# A minibinder against a sulfurtransferase from a Verrucomicrobiota bacterium

A tryptophan in a loop marked one end of the site on this rhodanese-related sulfurtransferase. Beside it ran strands bearing hydrophobic side chains, bordered by charged ones. All structures and binding effects described here were predicted by computer, and none was measured in a laboratory.

Target sequence, possibly one domain of the protein: MTSATTTSALRRLQRWFQAQCDGDWEHGEGIAIETLDNPGWSLKVSLADTPLEHKAFAELKRDYESETEWLTCFLRDGKFMGACGPQKLEEMMEVFLTWAEES

Starting binder, 63 residues: PSKEDIEKLKEKLKEKKSPMFAFLLQLLEEEVEAIEEEEGEGGEEEEELEELIKLIEKFLNDN

Modelled complex:
């Protein structure tokens, strides 16, 4: 029953996105969520000109032997990059948001 | 990194037989292809490849 919470990962991502919108940032690469052939999902968030641009992130791997529960996240090429199995999209968003929301 | 070192790394990733390492293999292959298509020395592209290799090796060695 993940959709019944008062603040979902999707709503938090929308709020973060809106906070980055300044008339310039959102015209770049912004946020991309795509499906993968693995199968799974990818998340890419552009960090340039955001408060996260120089923020450290410790790279993450979880459940990498599971076909459905795998998750990895790391920083690369000025972006937060994540990839995960088919069942982990919301968890991947939460990893980004927890990091982004930490002071 | 030498072409031989990259090919050995690709083989290690294939041997893992996990979707996460398959994703990393695909990312490595895309970065190598991007560098091979560049004319002249690409300092930023090569630095990004080296960083990706370090990440992959950490994941392979981090049991």
């Amino acid at each position: 029953m993940t959709s019944a919470t008062t603040t979902s990962a999707l709503r938090r991502l929308q709020r973060w996105f809106q906070a980055q919108c300044d008339g310039d940032w959102e015209h770049g690469e912004g946020i991309a969520i795509e499906t993968l052939d693995n199968p799974g999902w990818s998340l890419k968030v552009s960090l340039a000109d955001t408060p996260l641009e120089h923020k450290a992130f410790a790279e993450l791997k979880r459940d990498y032997e599971s076909e459905t529960e795998w998750l990895t996240c790391f920083l690369r090429d000025g972006k937060f990059m994540g990839a995960c199995g088919p069942q982990k999209l919301e968890e991947m968003m939460e990893v980004f948001l927890t990091w982004a929301e930490e002071s | 990194p030498s072409k031989e070192d990259i090919e050995k790394l690709k083989e290690k990733l294939k041997e893992k037989k996990s979707p996460m390492f398959a994703f990393l293999l695909q990312l490595l292959e895309e970065e190598v292809e991007a560098i091979e298509e560049e004319e002249g020395e690409g300092g930023e592209e090569e630095e990004e490849l080296e960083e990706l290799i370090k990440l992959i090796e950490k994941f392979l060695n981090d049991n």

The binder met the site mainly through helices 2 and 3. Each step made substitutions in the working design, the best so far, and was compared with it. Substitutions always refer to the binder.

## The hydrophobic face and its borders

Step 1 made P19→L and L27→F, and the ranking hardly moved. Leucine kept proline's backbone hydrogen bond to target N38 and its packing on target E67 and W70. The larger F27 added R76 to its target partners F74 and M81, without evident benefit. The starting design remained the working design.

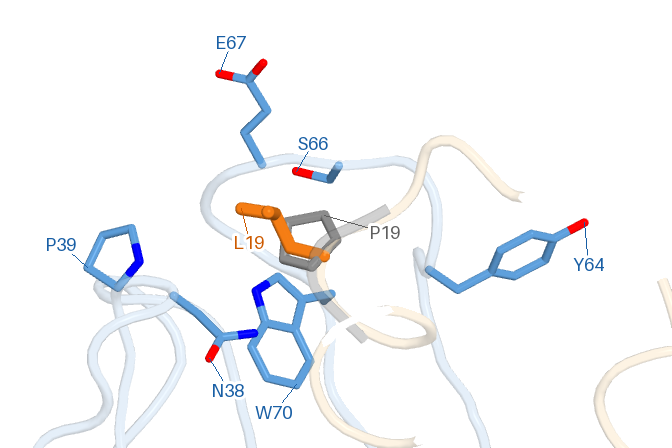
P19→L near target N38, E67 and W70, with the old side chain gray, the new one orange and target residues blue. Only one of the repeated predictions is pictured each time, with dashes for its possible hydrogen bonds; only those that persist from model to model count as bonds in the text.

With F21→L and F23→G, step 2 was far less likely to bind, by the model, and gave no reliable placement. Binder F21 had rested on target Y64, and F23 on target L36, W70, F74 and A83. Glycine has no side chain to fill that space, a plausible cause, although both rings went together.

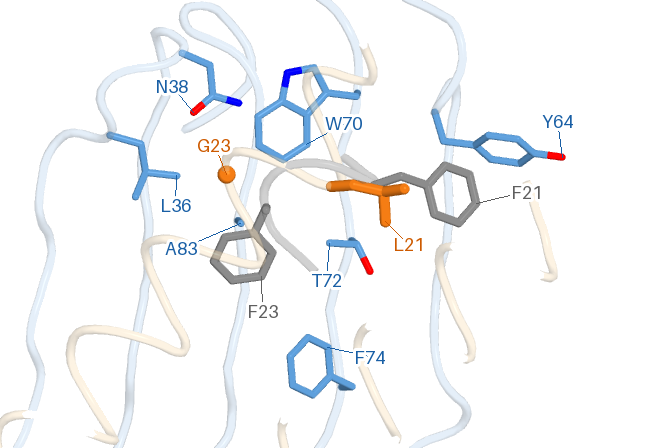
F23→G and F21→L among target L36, Y64, W70, F74 and A83.

Step 3, L27→M with F59→I, ranked about level and was not kept. M27 held target F74 but lost M81. I59 preserved the packing on target E59 and K61 and the backbone hydrogen bond to K61, and also reached F74, suggesting that a ring was optional there.

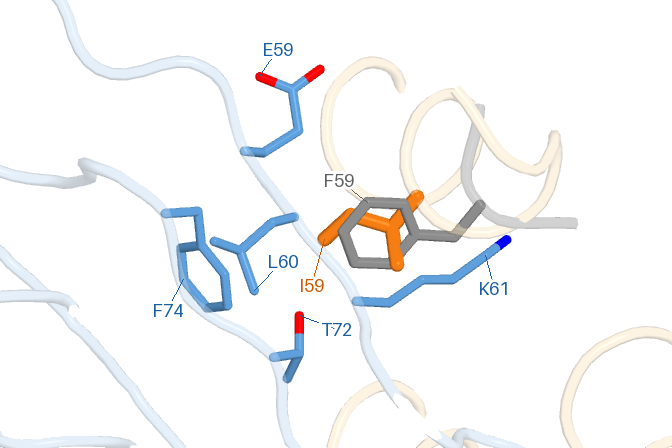
F59→I beside target E59, K61 and F74.

S18→V and F23→R ranked far worse in step 4, leaving the complex too uncertain to read. Valine lacks the hydroxyl with which S18 could bond to the backbone of target Y64, and arginine brings charge to a hydrophobic patch. Either could have mattered.

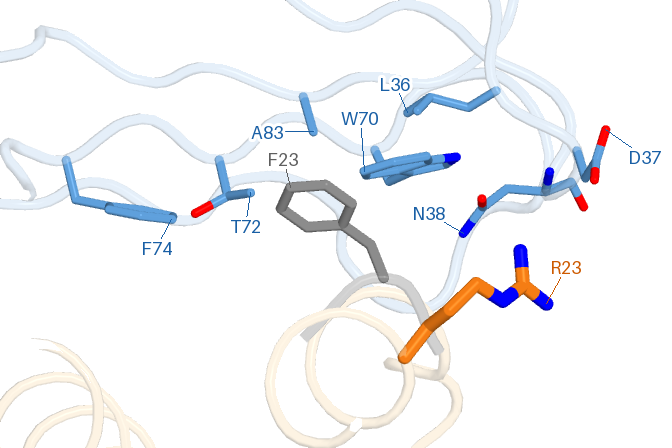
F23→R, overlaid on the earlier design's pose, near target L36, W70 and F74.

## The edge at target R76 and D77

Step 5 introduced E31→Q and E48→S, making the binder more likely to bind, by the model. Q31 replaced a salt bridge to target R76 with a hydrogen bond. E48 had pressed its negative charge against target D77, whereas S48 hydrogen-bonded to both R76 and D77. Relief of that repulsion probably helped, though neither substitution was tested alone. This became the working design.

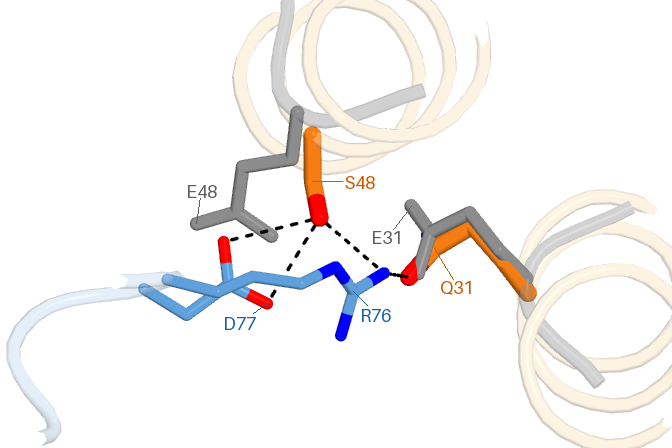
E48→S and E31→Q facing target R76 and D77.

## The start of helix 2

In step 6, M20→K and F21→D ranked far worse. M20 had nestled among target K61, Y64, W70 and T72. Lysine gained a salt bridge to target D63, but gave up Y64 and T72 and sat near K61's like charge. D21 found no lasting partner, so neither position covered Y64.

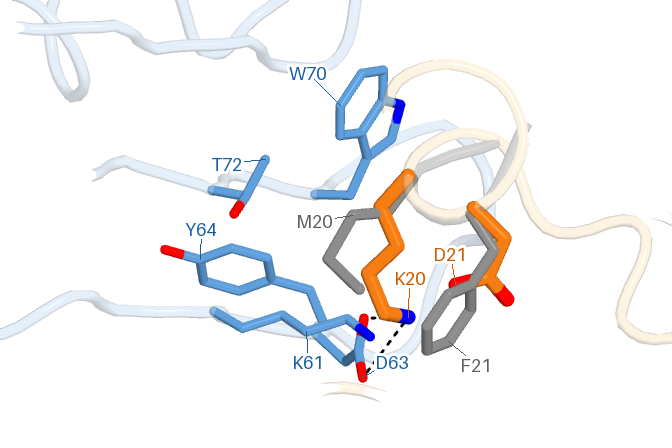
M20→K and F21→D near target K61, D63, Y64 and W70.

Step 7 paired M20→S with F23→Y and left the predicted chance of binding about unchanged. Serine surrendered most of methionine's packing but hydrogen-bonded to target D63. Y23 traded target F74 for W70 and T72, and the binder's contacts with Y64 disappeared. New contacts may have offset the losses, and the working design stood.

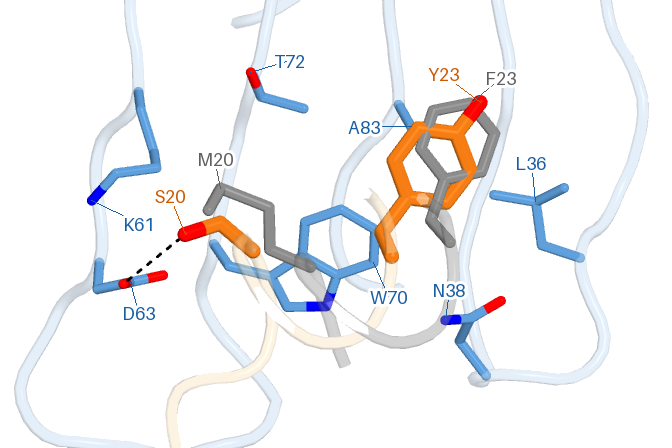
F23→Y and M20→S near target L36, D63, W70 and T72.

## Helix 3 and its partners across the site

S18→N and L55→E, in step 8, ranked far worse, with no trustworthy bound arrangement. Binder L55 had lain against target E59 and F74. Glutamate there would face both a like charge and a nonpolar ring, while asparagine may have disturbed the hydrogen bond from position 18.

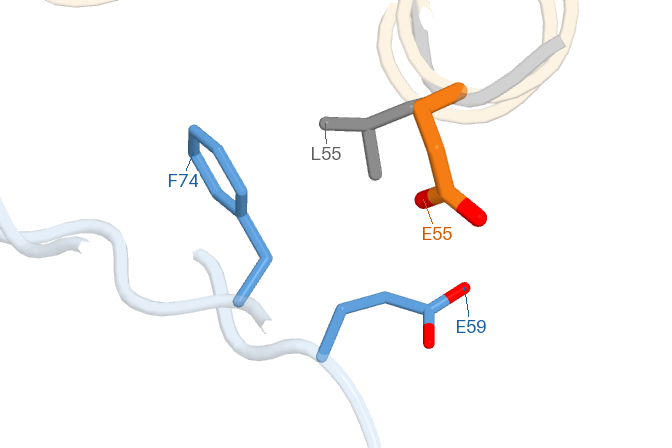
L55→E, overlaid on the earlier design's pose, beside target E59 and F74.

Step 9 combined F21→H with L55→E and was far less likely to bind, by the model. Again the binder could not be placed reliably. The shared glutamate was the natural suspect, although histidine might also have packed less well on target Y64.

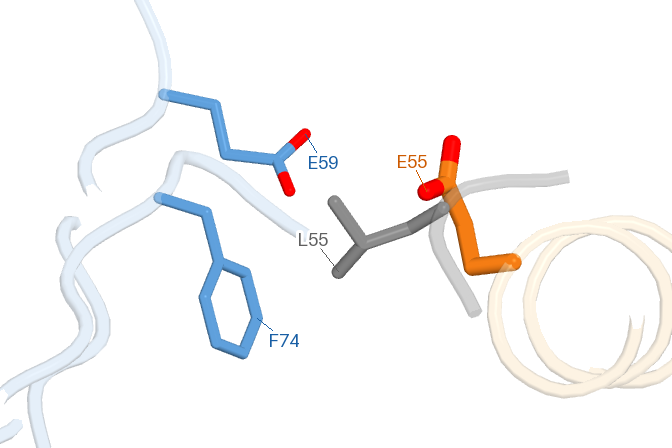
L55→E next to target E59 and F74.

The pair P19→T and K58→N ranked worse in step 10. T19 touched target N38 and W70, but lost the backbone hydrogen bond and the packing on E67. N58 reduced a salt bridge with target E59 to a hydrogen bond, so both ends of the interface gave something up.

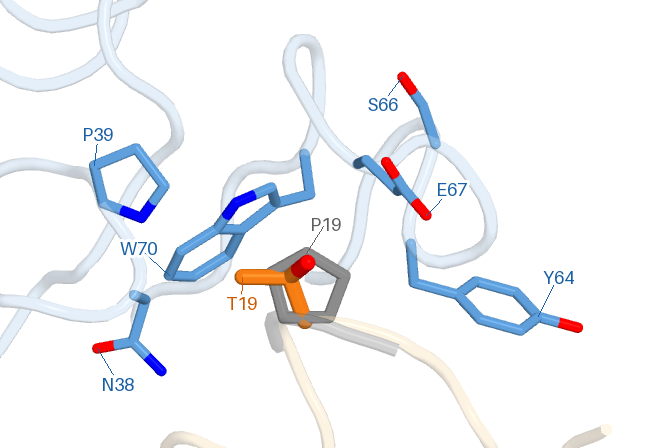
P19→T near target N38, E67 and W70.

For step 11, F23→M and Q31→E, the ranking was far worse. Methionine touched target W70 and A83 but not L36 or F74, perhaps filling the space less well than a flat ring. E31 regained its salt bridge to target R76 but lay near the negative D77.

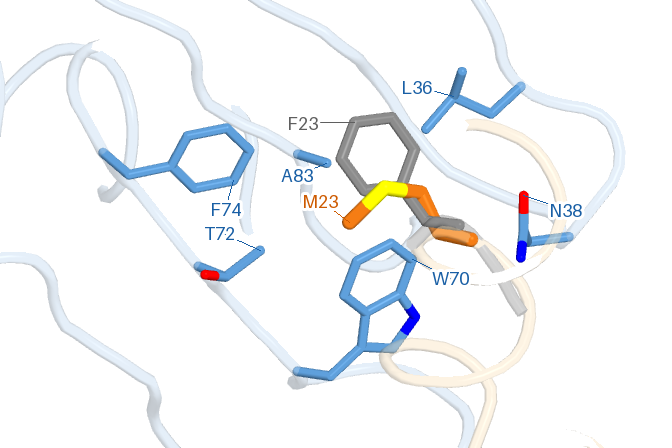
F23→M among target L36, W70, F74 and A83.

Step 12 tried L52→I and F59→Y, which were less likely to bind, by the model. Isoleucine only grazed target R76, where leucine had packed. Y59 formed hydrogen bonds to target T72 and the L60 backbone, but lost the one to K61. Binder S18 and F21 also let go of target Y64.

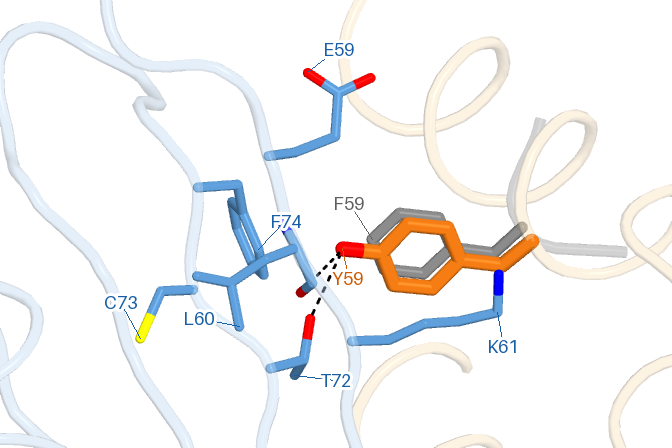
F59→Y beside target E59, L60, K61 and T72.

S48→Q with K58→E ranked far worse in step 13. Glutamine still bonded to target D77 but no longer to R76. E58 turned attraction to target E59 into repulsion, probably a substantial cost, and binder S18 and F21 again lost target Y64.

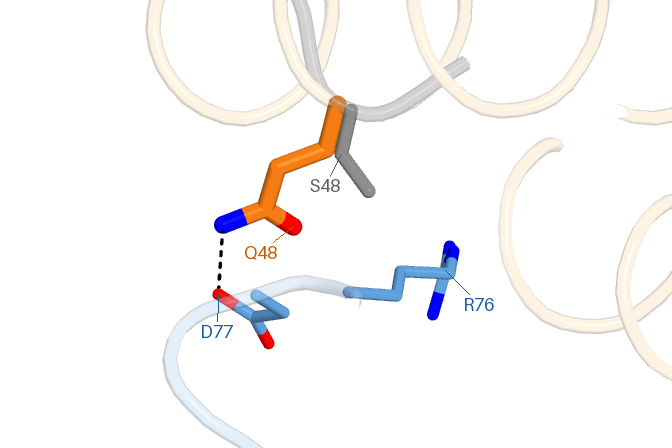
S48→Q facing target R76 and D77.

## The rings of helix 2 and the flanking contacts

Step 14 made F21→Y and F23→Y and ranked better. Y21 stayed on target Y64 and added a hydrogen bond to K61, while Y23 kept phenylalanine's packing on target L36, F74 and A83. The new bond offered a possible explanation, but Y21 was never tested alone. Both tyrosines entered the working design.

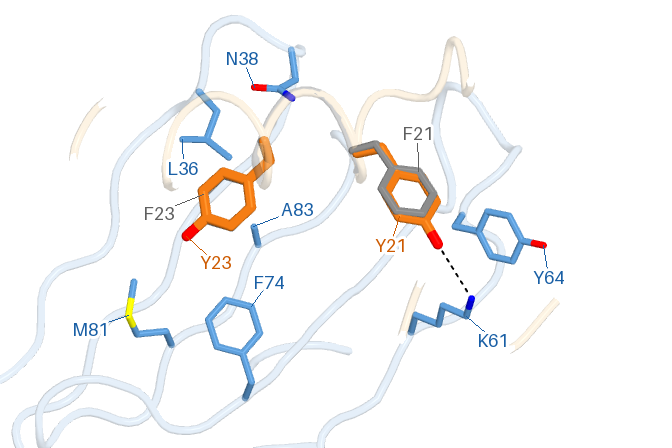
F23→Y and F21→Y near target L36, K61, Y64, F74 and A83.

After A22→G and L52→M in step 15, the binder was less likely to bind, by the model. Position 22 still only brushed target N38, and M52 packed on target R76 as leucine had. The contacts did not explain the decline, though glycine can destabilize a helix.

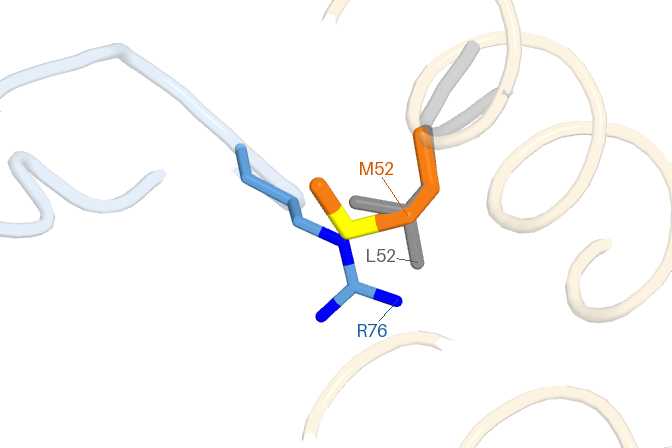
L52→M against target R76.

Step 16, Y23→W with K58→N, ranked far worse. Tryptophan kept tyrosine's partners and added target T72 and G82, while N58 scarcely reached target E59. The lost salt bridge, an oversized ring or both may have been responsible.

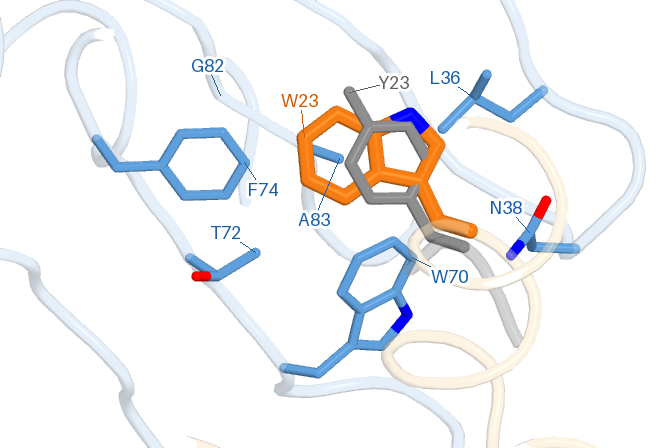
Y23→W among target L36, T72, F74, G82 and A83.

A22→N and K58→R made no real difference to the ranking in step 17 and were not kept. N22 remained at the fringe of target N38. Arginine preserved the salt bridge and packing with target E59, suggesting that either positive side chain could serve.

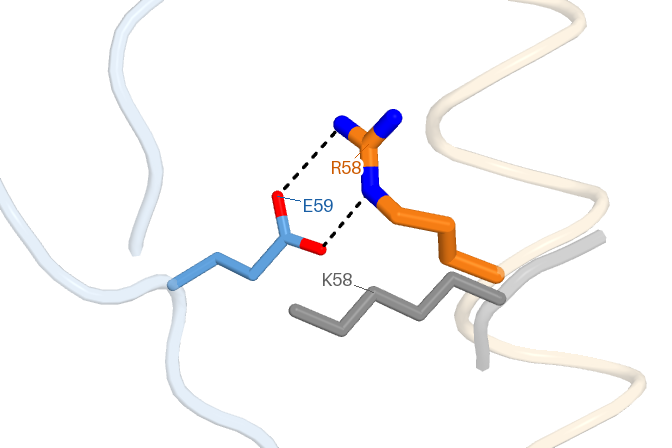
K58→R beside target E59.

## What the site favors

The best design came from step 14 and carried F21→Y, F23→Y, E31→Q and E48→S. It ranked far better than the start, and its interface was predicted with confidence.

Final binder: PSKEDIEKLKEKLKEKKSPMYAYLLQLLEEQVEAIEEEEGEGGEEEESLEELIKLIEKFLNDN

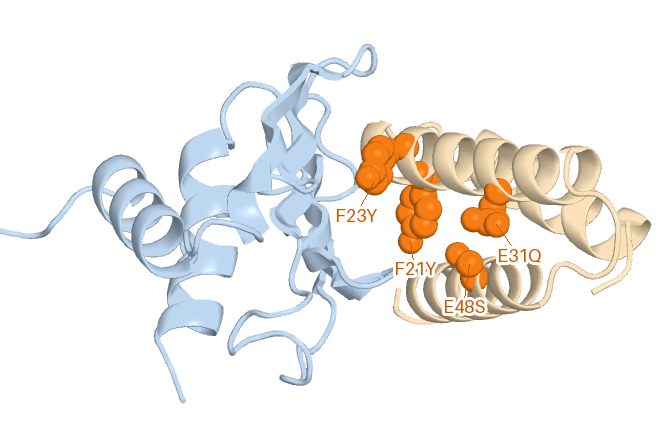
The final complex, with the target pale blue, the binder pale orange and side chains that differ from the start as orange spheres.

The predictions favored a hydrophobic center, with tyrosine or phenylalanine at binder position 23 against target L36, F74 and A83, and leucines at 24, 27 and 55 around F74. Toward target Y64 and W70, they favored keeping S18, P19 and M20, with an aromatic ring at 21, where tyrosine also bonded to target K61. Phenylalanine or isoleucine suited binder position 59.

At the edges, they favored neutral hydrogen-bonding residues, Q31 and S48, facing target R76 and D77, leucine at 52, and lysine or arginine at 58 opposite target E59. Because substitutions came in pairs, the warnings are inferences: avoid acids near target E59 and D77, charge in the hydrophobic center, and glycine, methionine or tryptophan at binder position 23.